Mutating a nanobody against an inhibitor I9 domain-containing protein from Longimicrobium

Target: MADPGTPSYIVVFVDGTAPDAVVDALAAEHGFTPKHVFRNALQGFAAELAPEALDAVRRHPAVKYVEHDAPARVMGE

Starting nanobody, numbered sequentially along the chain: QVQLQESGGGLVQAGGSLRLSCAVSGITISLYIMYWYRQAPGKQRELVAIILRRGDTDYADSAKGRFTISRDNTKNTVYLQMDNLKPEDTAVYYCNASNRLGDYWGQGTQVTVSS

In silico complex, binder last:
């Protein structure tokens, strides 16, 4: 069966968060690879997140909010 | 039909400034995450600047302090102000709009910075 892509999200951390440490921990625990890490005016990351990872990210106390980035890419298009 | 049309590129000497525009039709930019990317020949496309739906912005390290992303929702247009330009900023610059429903790209505008 075709394996559809996973949607991309932007995860914004609360002010003062050390983004690398939080991203590394979440990525290791939930098995995703960040596409971008935001370290300058915004602290956060962009990644494709499966539903379980997204749920964990939304519950994390460092997470201020999540925006839906790109739709899942359909395999073979 | 969704269209993103970049303009404002060109040839400029190092230390100069350019303002890129991305005129958008077919979608409302306030409902999208808006990006500027760039790609130099033989290199991977890289993120330059992002503006989120709520208006929060961020920049690549190479652009921080020199480039400013902004938007005008009444004109449905996104901008990239580029100051203190360097030869390494030479690239095709692309505008991108992304959200749950879509992922749209412009065709790019060439920026060339001579020393």
């Amino acid at each position: 069966m075709a394996d559809p892509g996973t949607p991309s999200y932007i995860v914004v951390f609360v002010d003062g968060t050390a983004p690398d440490a939080v991203v590394d921990a979440l990525a290791a625990e939930h098995g995703f690879t960040p596409k971008h890490v935001f370290r300058n005016a915004l602290q956060g990351f962009a990644a494709e997140l499966a539903p379980e990872a997204l749920d964990a990210v939304r519950r994390h106390p460092a997470v201020k909010y999540v925006e839906h980035d790109a739709p899942a890419r359909v395999m073979g298009e | 039909q969704v269209q993103l049309q970049e303009s404002g590129g060109g040839l400029v000497q190092a230390g100069g400034s350019l303002r890129l525009s991305c005129a958008v039709s077919g979608i409302t930019i306030s409902l999208y995450i808006m990006y500027w990317y760039r790609q130099a020949p033989g290199k991977q496309r890289e993120l330059v600047a992002i503006i989120l739906r709520r208006g929060d912005t961020d920049y690549a390290d190479s652009a921080k302090g020199r480039f400013t992303i902004s938007r005008d929702n009444t004109k449905n247009t996104v901008y990239l102000q580029m100051d203190n330009l360097k030869p390494e900023d030479t690239a095709v610059y692309y505008c991108n709009a992304s959200n749950r429903l879509g992922d749209y790209w412009g065709q790019g505008t060439q920026v060339t910075v001579s020393s």

Every structure and binding outcome described here was computed, not measured.

The first variant carried L52->F in the binder's CDR2, where leucine packed against target I10, L42 and Y65. Applied to the starting design, it yielded a looser predicted binder. The ring reached F38 but left Y65, and binder D56 and D58 lost hydrogen bonds, suggesting that the extra bulk disturbed its neighbors.

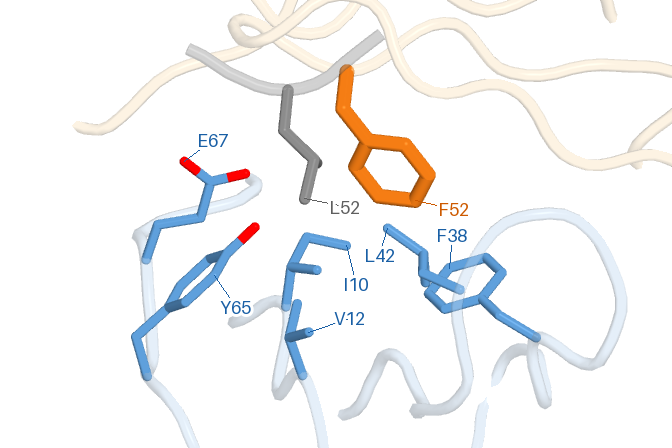
L52->F is shown near target I10, F38, L42 and Y65, with the old side chain gray, the new one orange and target residues blue. Each close-up shows one of several predicted models, with close polar atoms joined by dashes; only those that persist from model to model count as bonds in the text.

The mutation I50->V shortened a CDR2 side chain that lay against target F38. Predicted affinity came out about level with the running best, still the starting design. Valine kept the contact, so the missing carbon was apparently dispensable, but the mutation was not retained.

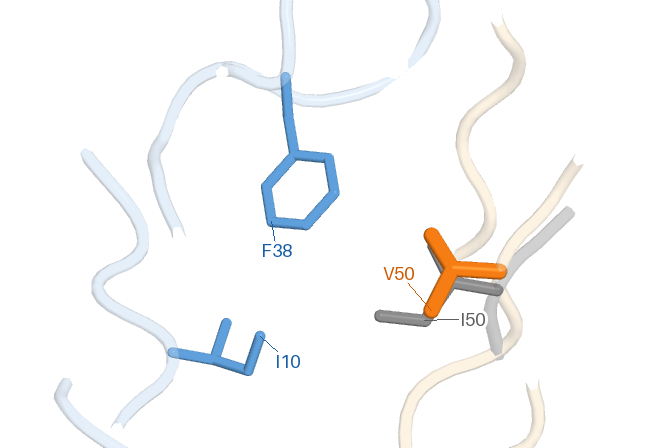
I50->V is shown with target I10 and F38.

D56->M replaced a CDR2 aspartate that hydrogen-bonded to target Y65. What this variant did to predicted binding was reduce it. Methionine packed against L42 and Y65, but nonpolar contact probably could not repay the lost hydrogen bond.

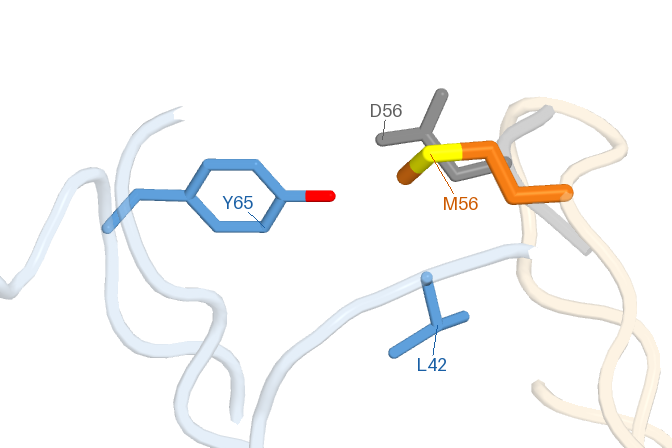
D56->M is shown with target L42 and Y65.

In CDR1, I33->Q replaced an isoleucine resting against target D69. It seemed to leave predicted affinity higher, and the variant became the running best. Glutamine packed on I10 and hydrogen-bonded to the backbone of H68, while binder R54 gained a salt bridge to target E67. These polar contacts may have helped in this background.

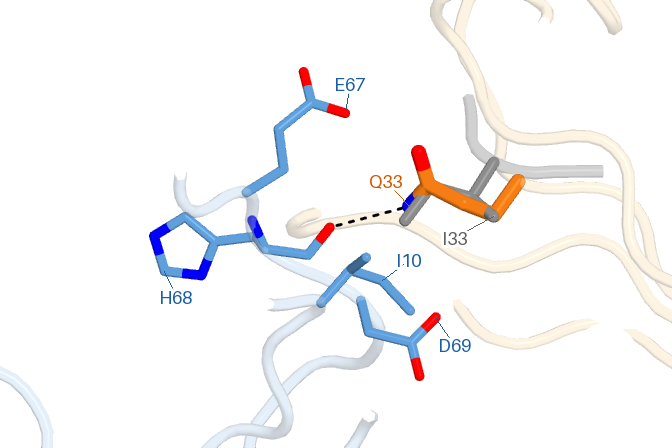
I33->Q is shown with target I10, E67, H68 and D69.

Nearby, Y35->R removed a tyrosine that hydrogen-bonded to target D69. With this mutation, predicted affinity fell sharply. Arginine formed a salt bridge with D69, but binder Y37 lost its hold on target H36. A complementary charge was apparently no substitute for the shape and reach of tyrosine.

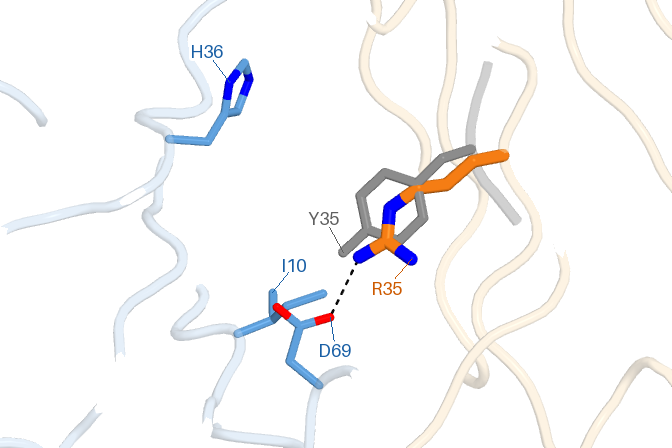
Y35->R is shown with target I10, H36 and D69.

D58->E lengthened a CDR2 residue that packed against target F38, N40 and L42 and hydrogen-bonded to the loop backbone from R39 through L42. It yielded a predicted binder equivalent to the running best and was set aside. Glutamate preserved all these contacts. Backbone NH groups in a loop can cradle a carboxylate, and this loop seemed to accept either length.

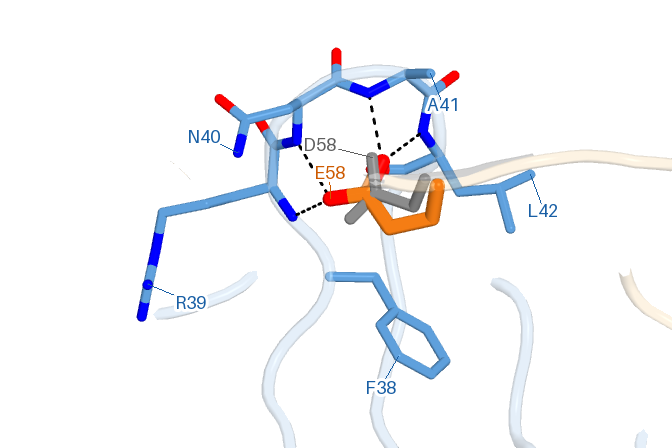
D58->E is shown with target F38 and the R39 to L42 loop.

The next variant combined Y35->I, D58->A and Y59->G, replacing the tyrosine bonded to target D69, the loop-binding aspartate and a tyrosine whose backbone bonded to target N40. Predicted affinity was far down. I35 made no lasting contact, A58 kept only packing on F38 and L42, and G59 merely grazed N40. The lost hydrogen bonds probably mattered, though the cost could not be assigned to any one mutation.

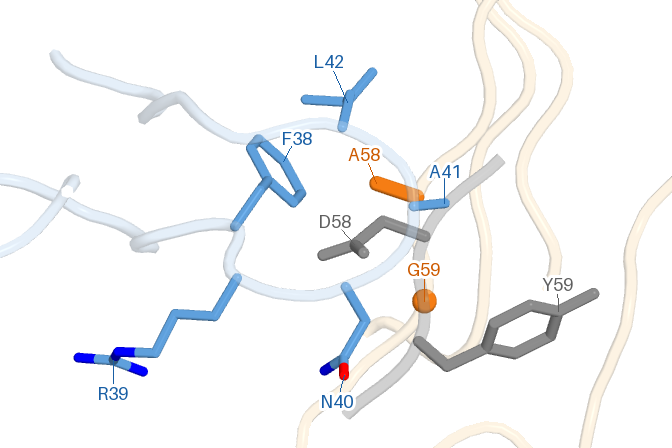
D58->A and Y59->G are shown with target F38 and the R39 to L42 loop.

T57->W, D58->E and R100->E came together. T57 had only brushed target A41 and L42, D58 held the loop, and R100 in CDR3 packed on target H68. Their joint effect was to improve predicted binding, and all three entered the running best. W57 remained peripheral, E58 added a hydrogen bond to N40, and E100 still lay against H68. D58->E alone had been neutral, so the gain presumably involved at least one of the others, but the contacts did not show which.

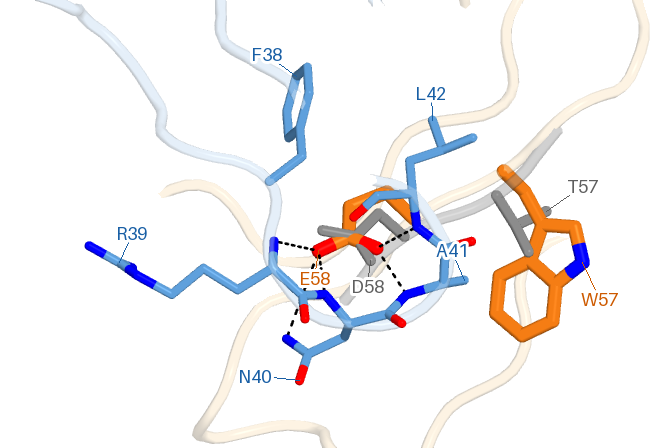
D58->E and T57->W are shown with target F38 and the R39 to L42 loop.

Q33->I restored the original residue in place of a glutamine that now touched target I10 and hydrogen-bonded to E67 and the H68 backbone. This appeared to leave predicted affinity about where it was, and Q33 stayed. Isoleucine returned to D69, while the backbones of binder R53 and R54 bonded to E67, perhaps compensating. Glutamine's earlier advantage thus seemed to depend on its surroundings.

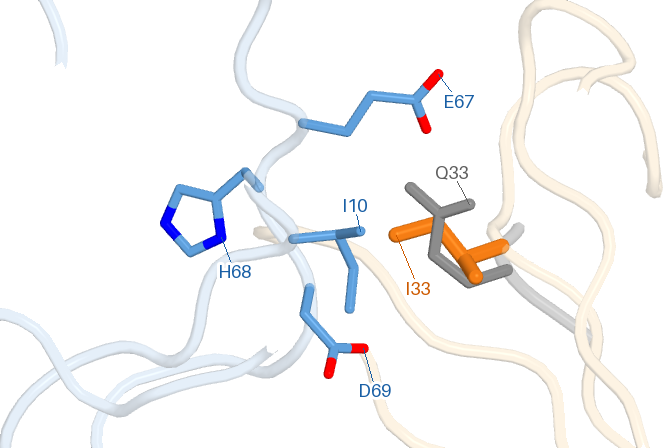
Q33->I is shown with target I10, E67, H68 and D69.

Y35->Q exchanged the tyrosine that packed against and hydrogen-bonded to target D69 for a shorter polar residue. With it, predicted affinity fell. Glutamine found no steady partner, and binder Y37 and L47 came away from target H36. Polarity alone seemed insufficient without the reach to D69.

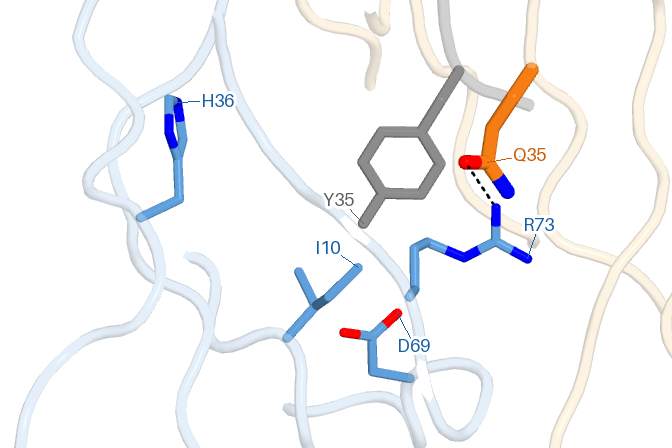
Y35->Q is shown with target I10, H36, D69 and R73.

Another variant joined W57->T, E58->S and G102->A. W57 had skimmed target A41 and L42, E58 gripped the loop, and G102 in CDR3 lay just within reach of target P71. Together they yielded a much looser predicted binder. T57 gained a backbone hydrogen bond to L42 and A102 remained marginal, while S58 bonded to the loop backbone only at N40. Loss of the carboxylate was a likely cause, although it was not isolated.

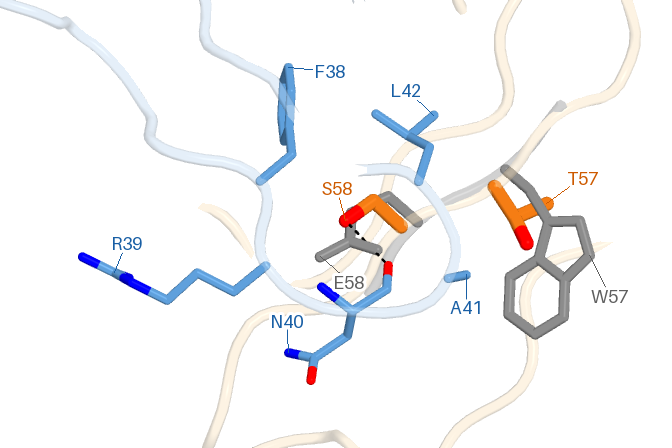
E58->S and W57->T are shown with target F38 and the R39 to L42 loop.

R54->N replaced a CDR2 arginine that packed on target Y65 and E67 and formed a salt bridge with the latter. Predicted affinity went up, making this variant the running best. Asparagine hydrogen-bonded to Y65, binder S98 gained hydrogen bonds to target D69, and binder R53 now paired with E67. A short polar residue may have suited this spot better than a second flexible arginine.

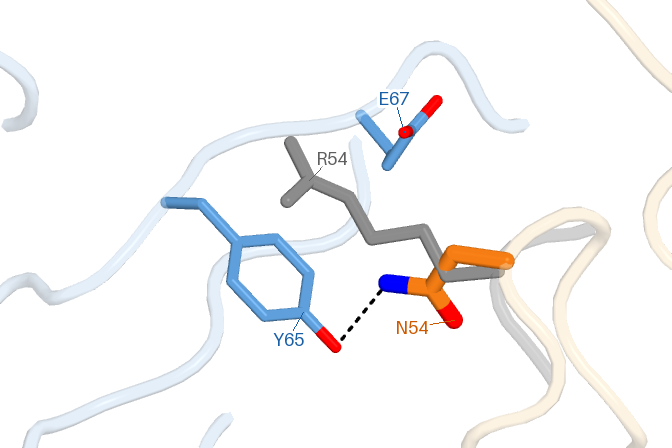
R54->N is shown with target Y65 and E67.

E58->W put a large aromatic group in place of the glutamate bonded to the target's R39 to L42 backbone. What it did to predicted binding was reduce it greatly. Tryptophan packed on F38 and L42 but made none of the loop hydrogen bonds. This single mutation supported the inference that the site needed a carboxylate more than hydrophobic surface.

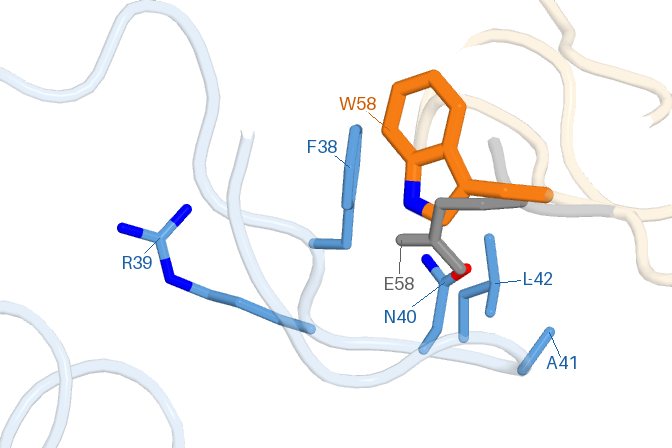
E58->W is shown with target F38 and the R39 to L42 loop.

R53->Y, E58->S and G102->V together replaced the arginine paired with target E67, the loop-binding glutamate and the glycine near target P71. They seemed to leave predicted affinity far lower. The modelled complex was too uncertain for its contacts to be read. The result agreed with the other losses of the acid at position 58, but the accompanying mutations could also have contributed.

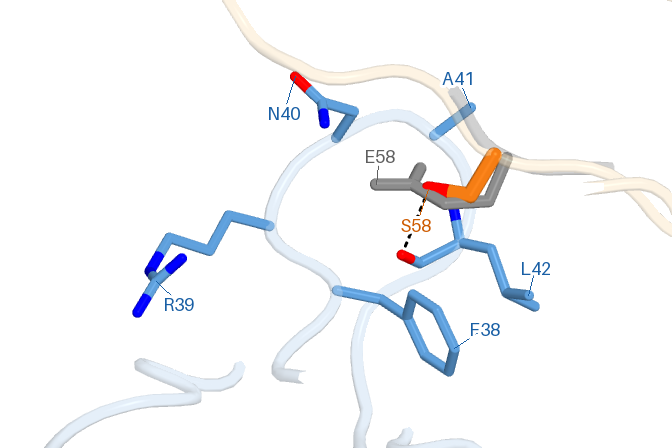
E58->S is shown with target F38 and the R39 to L42 loop.

Y35->F removed only the hydroxyl that hydrogen-bonded to target D69. With this mutation, predicted affinity dropped steeply. The ring packed on target I10 and no longer engaged D69. Taken with the arginine and glutamine variants, this suggested that the position needed both the hydroxyl and the rigid ring that placed it.

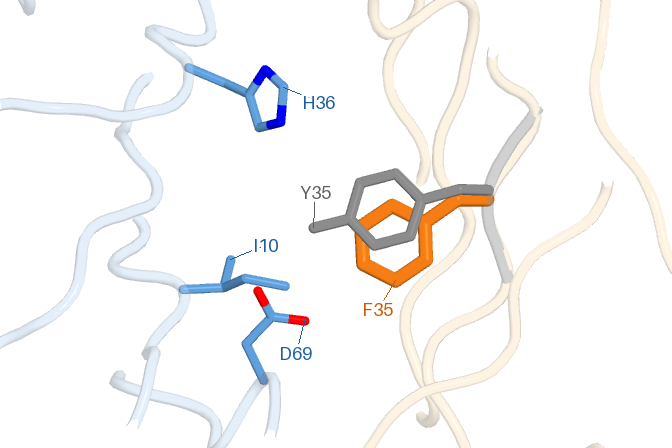
Y35->F is shown with target I10, H36 and D69.

In CDR3, N99->E replaced an asparagine whose backbone hydrogen-bonded to that of target D69. It yielded a looser predicted binder. Glutamate packed on P71 and formed a salt bridge with R73, but the backbone bond disappeared, and binder S98 and E100 left target A70 and H68. The new ion pair probably came at the price of a shifted pose.

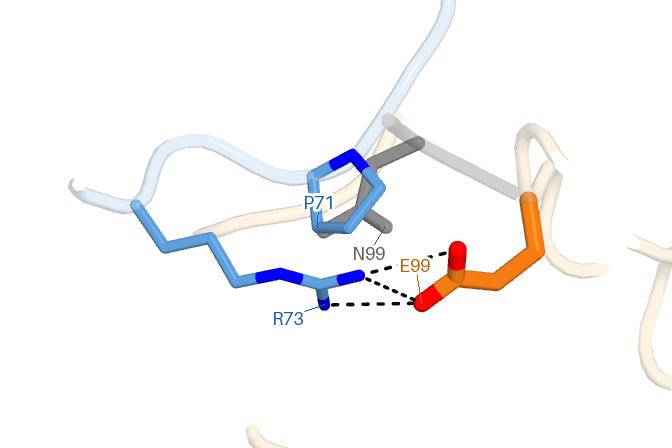
N99->E is shown with target P71 and R73, with the old binder laid onto the new pose.

The best design overall carried I33->Q, R54->N, T57->W, D58->E and R100->E. It had a confidently modelled interface and was predicted to bind far better than the starting nanobody.

Final sequence: QVQLQESGGGLVQAGGSLRLSCAVSGITISLYQMYWYRQAPGKQRELVAIILRNGDWEYADSAKGRFTISRDNTKNTVYLQMDNLKPEDTAVYYCNASNELGDYWGQGTQVTVSS

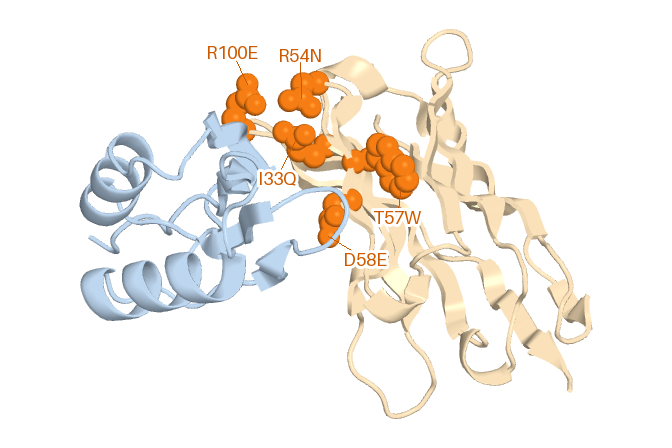
The final complex is shown with the target pale blue, the binder pale orange and the side chains that differ from the start as orange spheres.

The predictions favored two polar anchors on the binder: aspartate or glutamate at 58 for the target's R39 to L42 backbone, and tyrosine at 35 for target D69. Around them, they favored leucine at 52 against target I10 and Y65, and the short hydrogen-bonding residues N54 and D56 facing Y65. Binder N99 was best left in place, pairing its backbone with that of target D69. Position 50 tolerated isoleucine or valine, glutamine at 33 helped in one background only, and the separate contributions of W57 and E100 remained unresolved.

The predictions argued against extra bulk at 52 and against trading the hydrogen bonds at 35, 56 or 58 for hydrophobic contact. New salt bridges from 35 or 99 did not repay what they displaced. Above all, this target appeared to want well-placed hydrogen bonds to its loop backbone, Y65 and D69.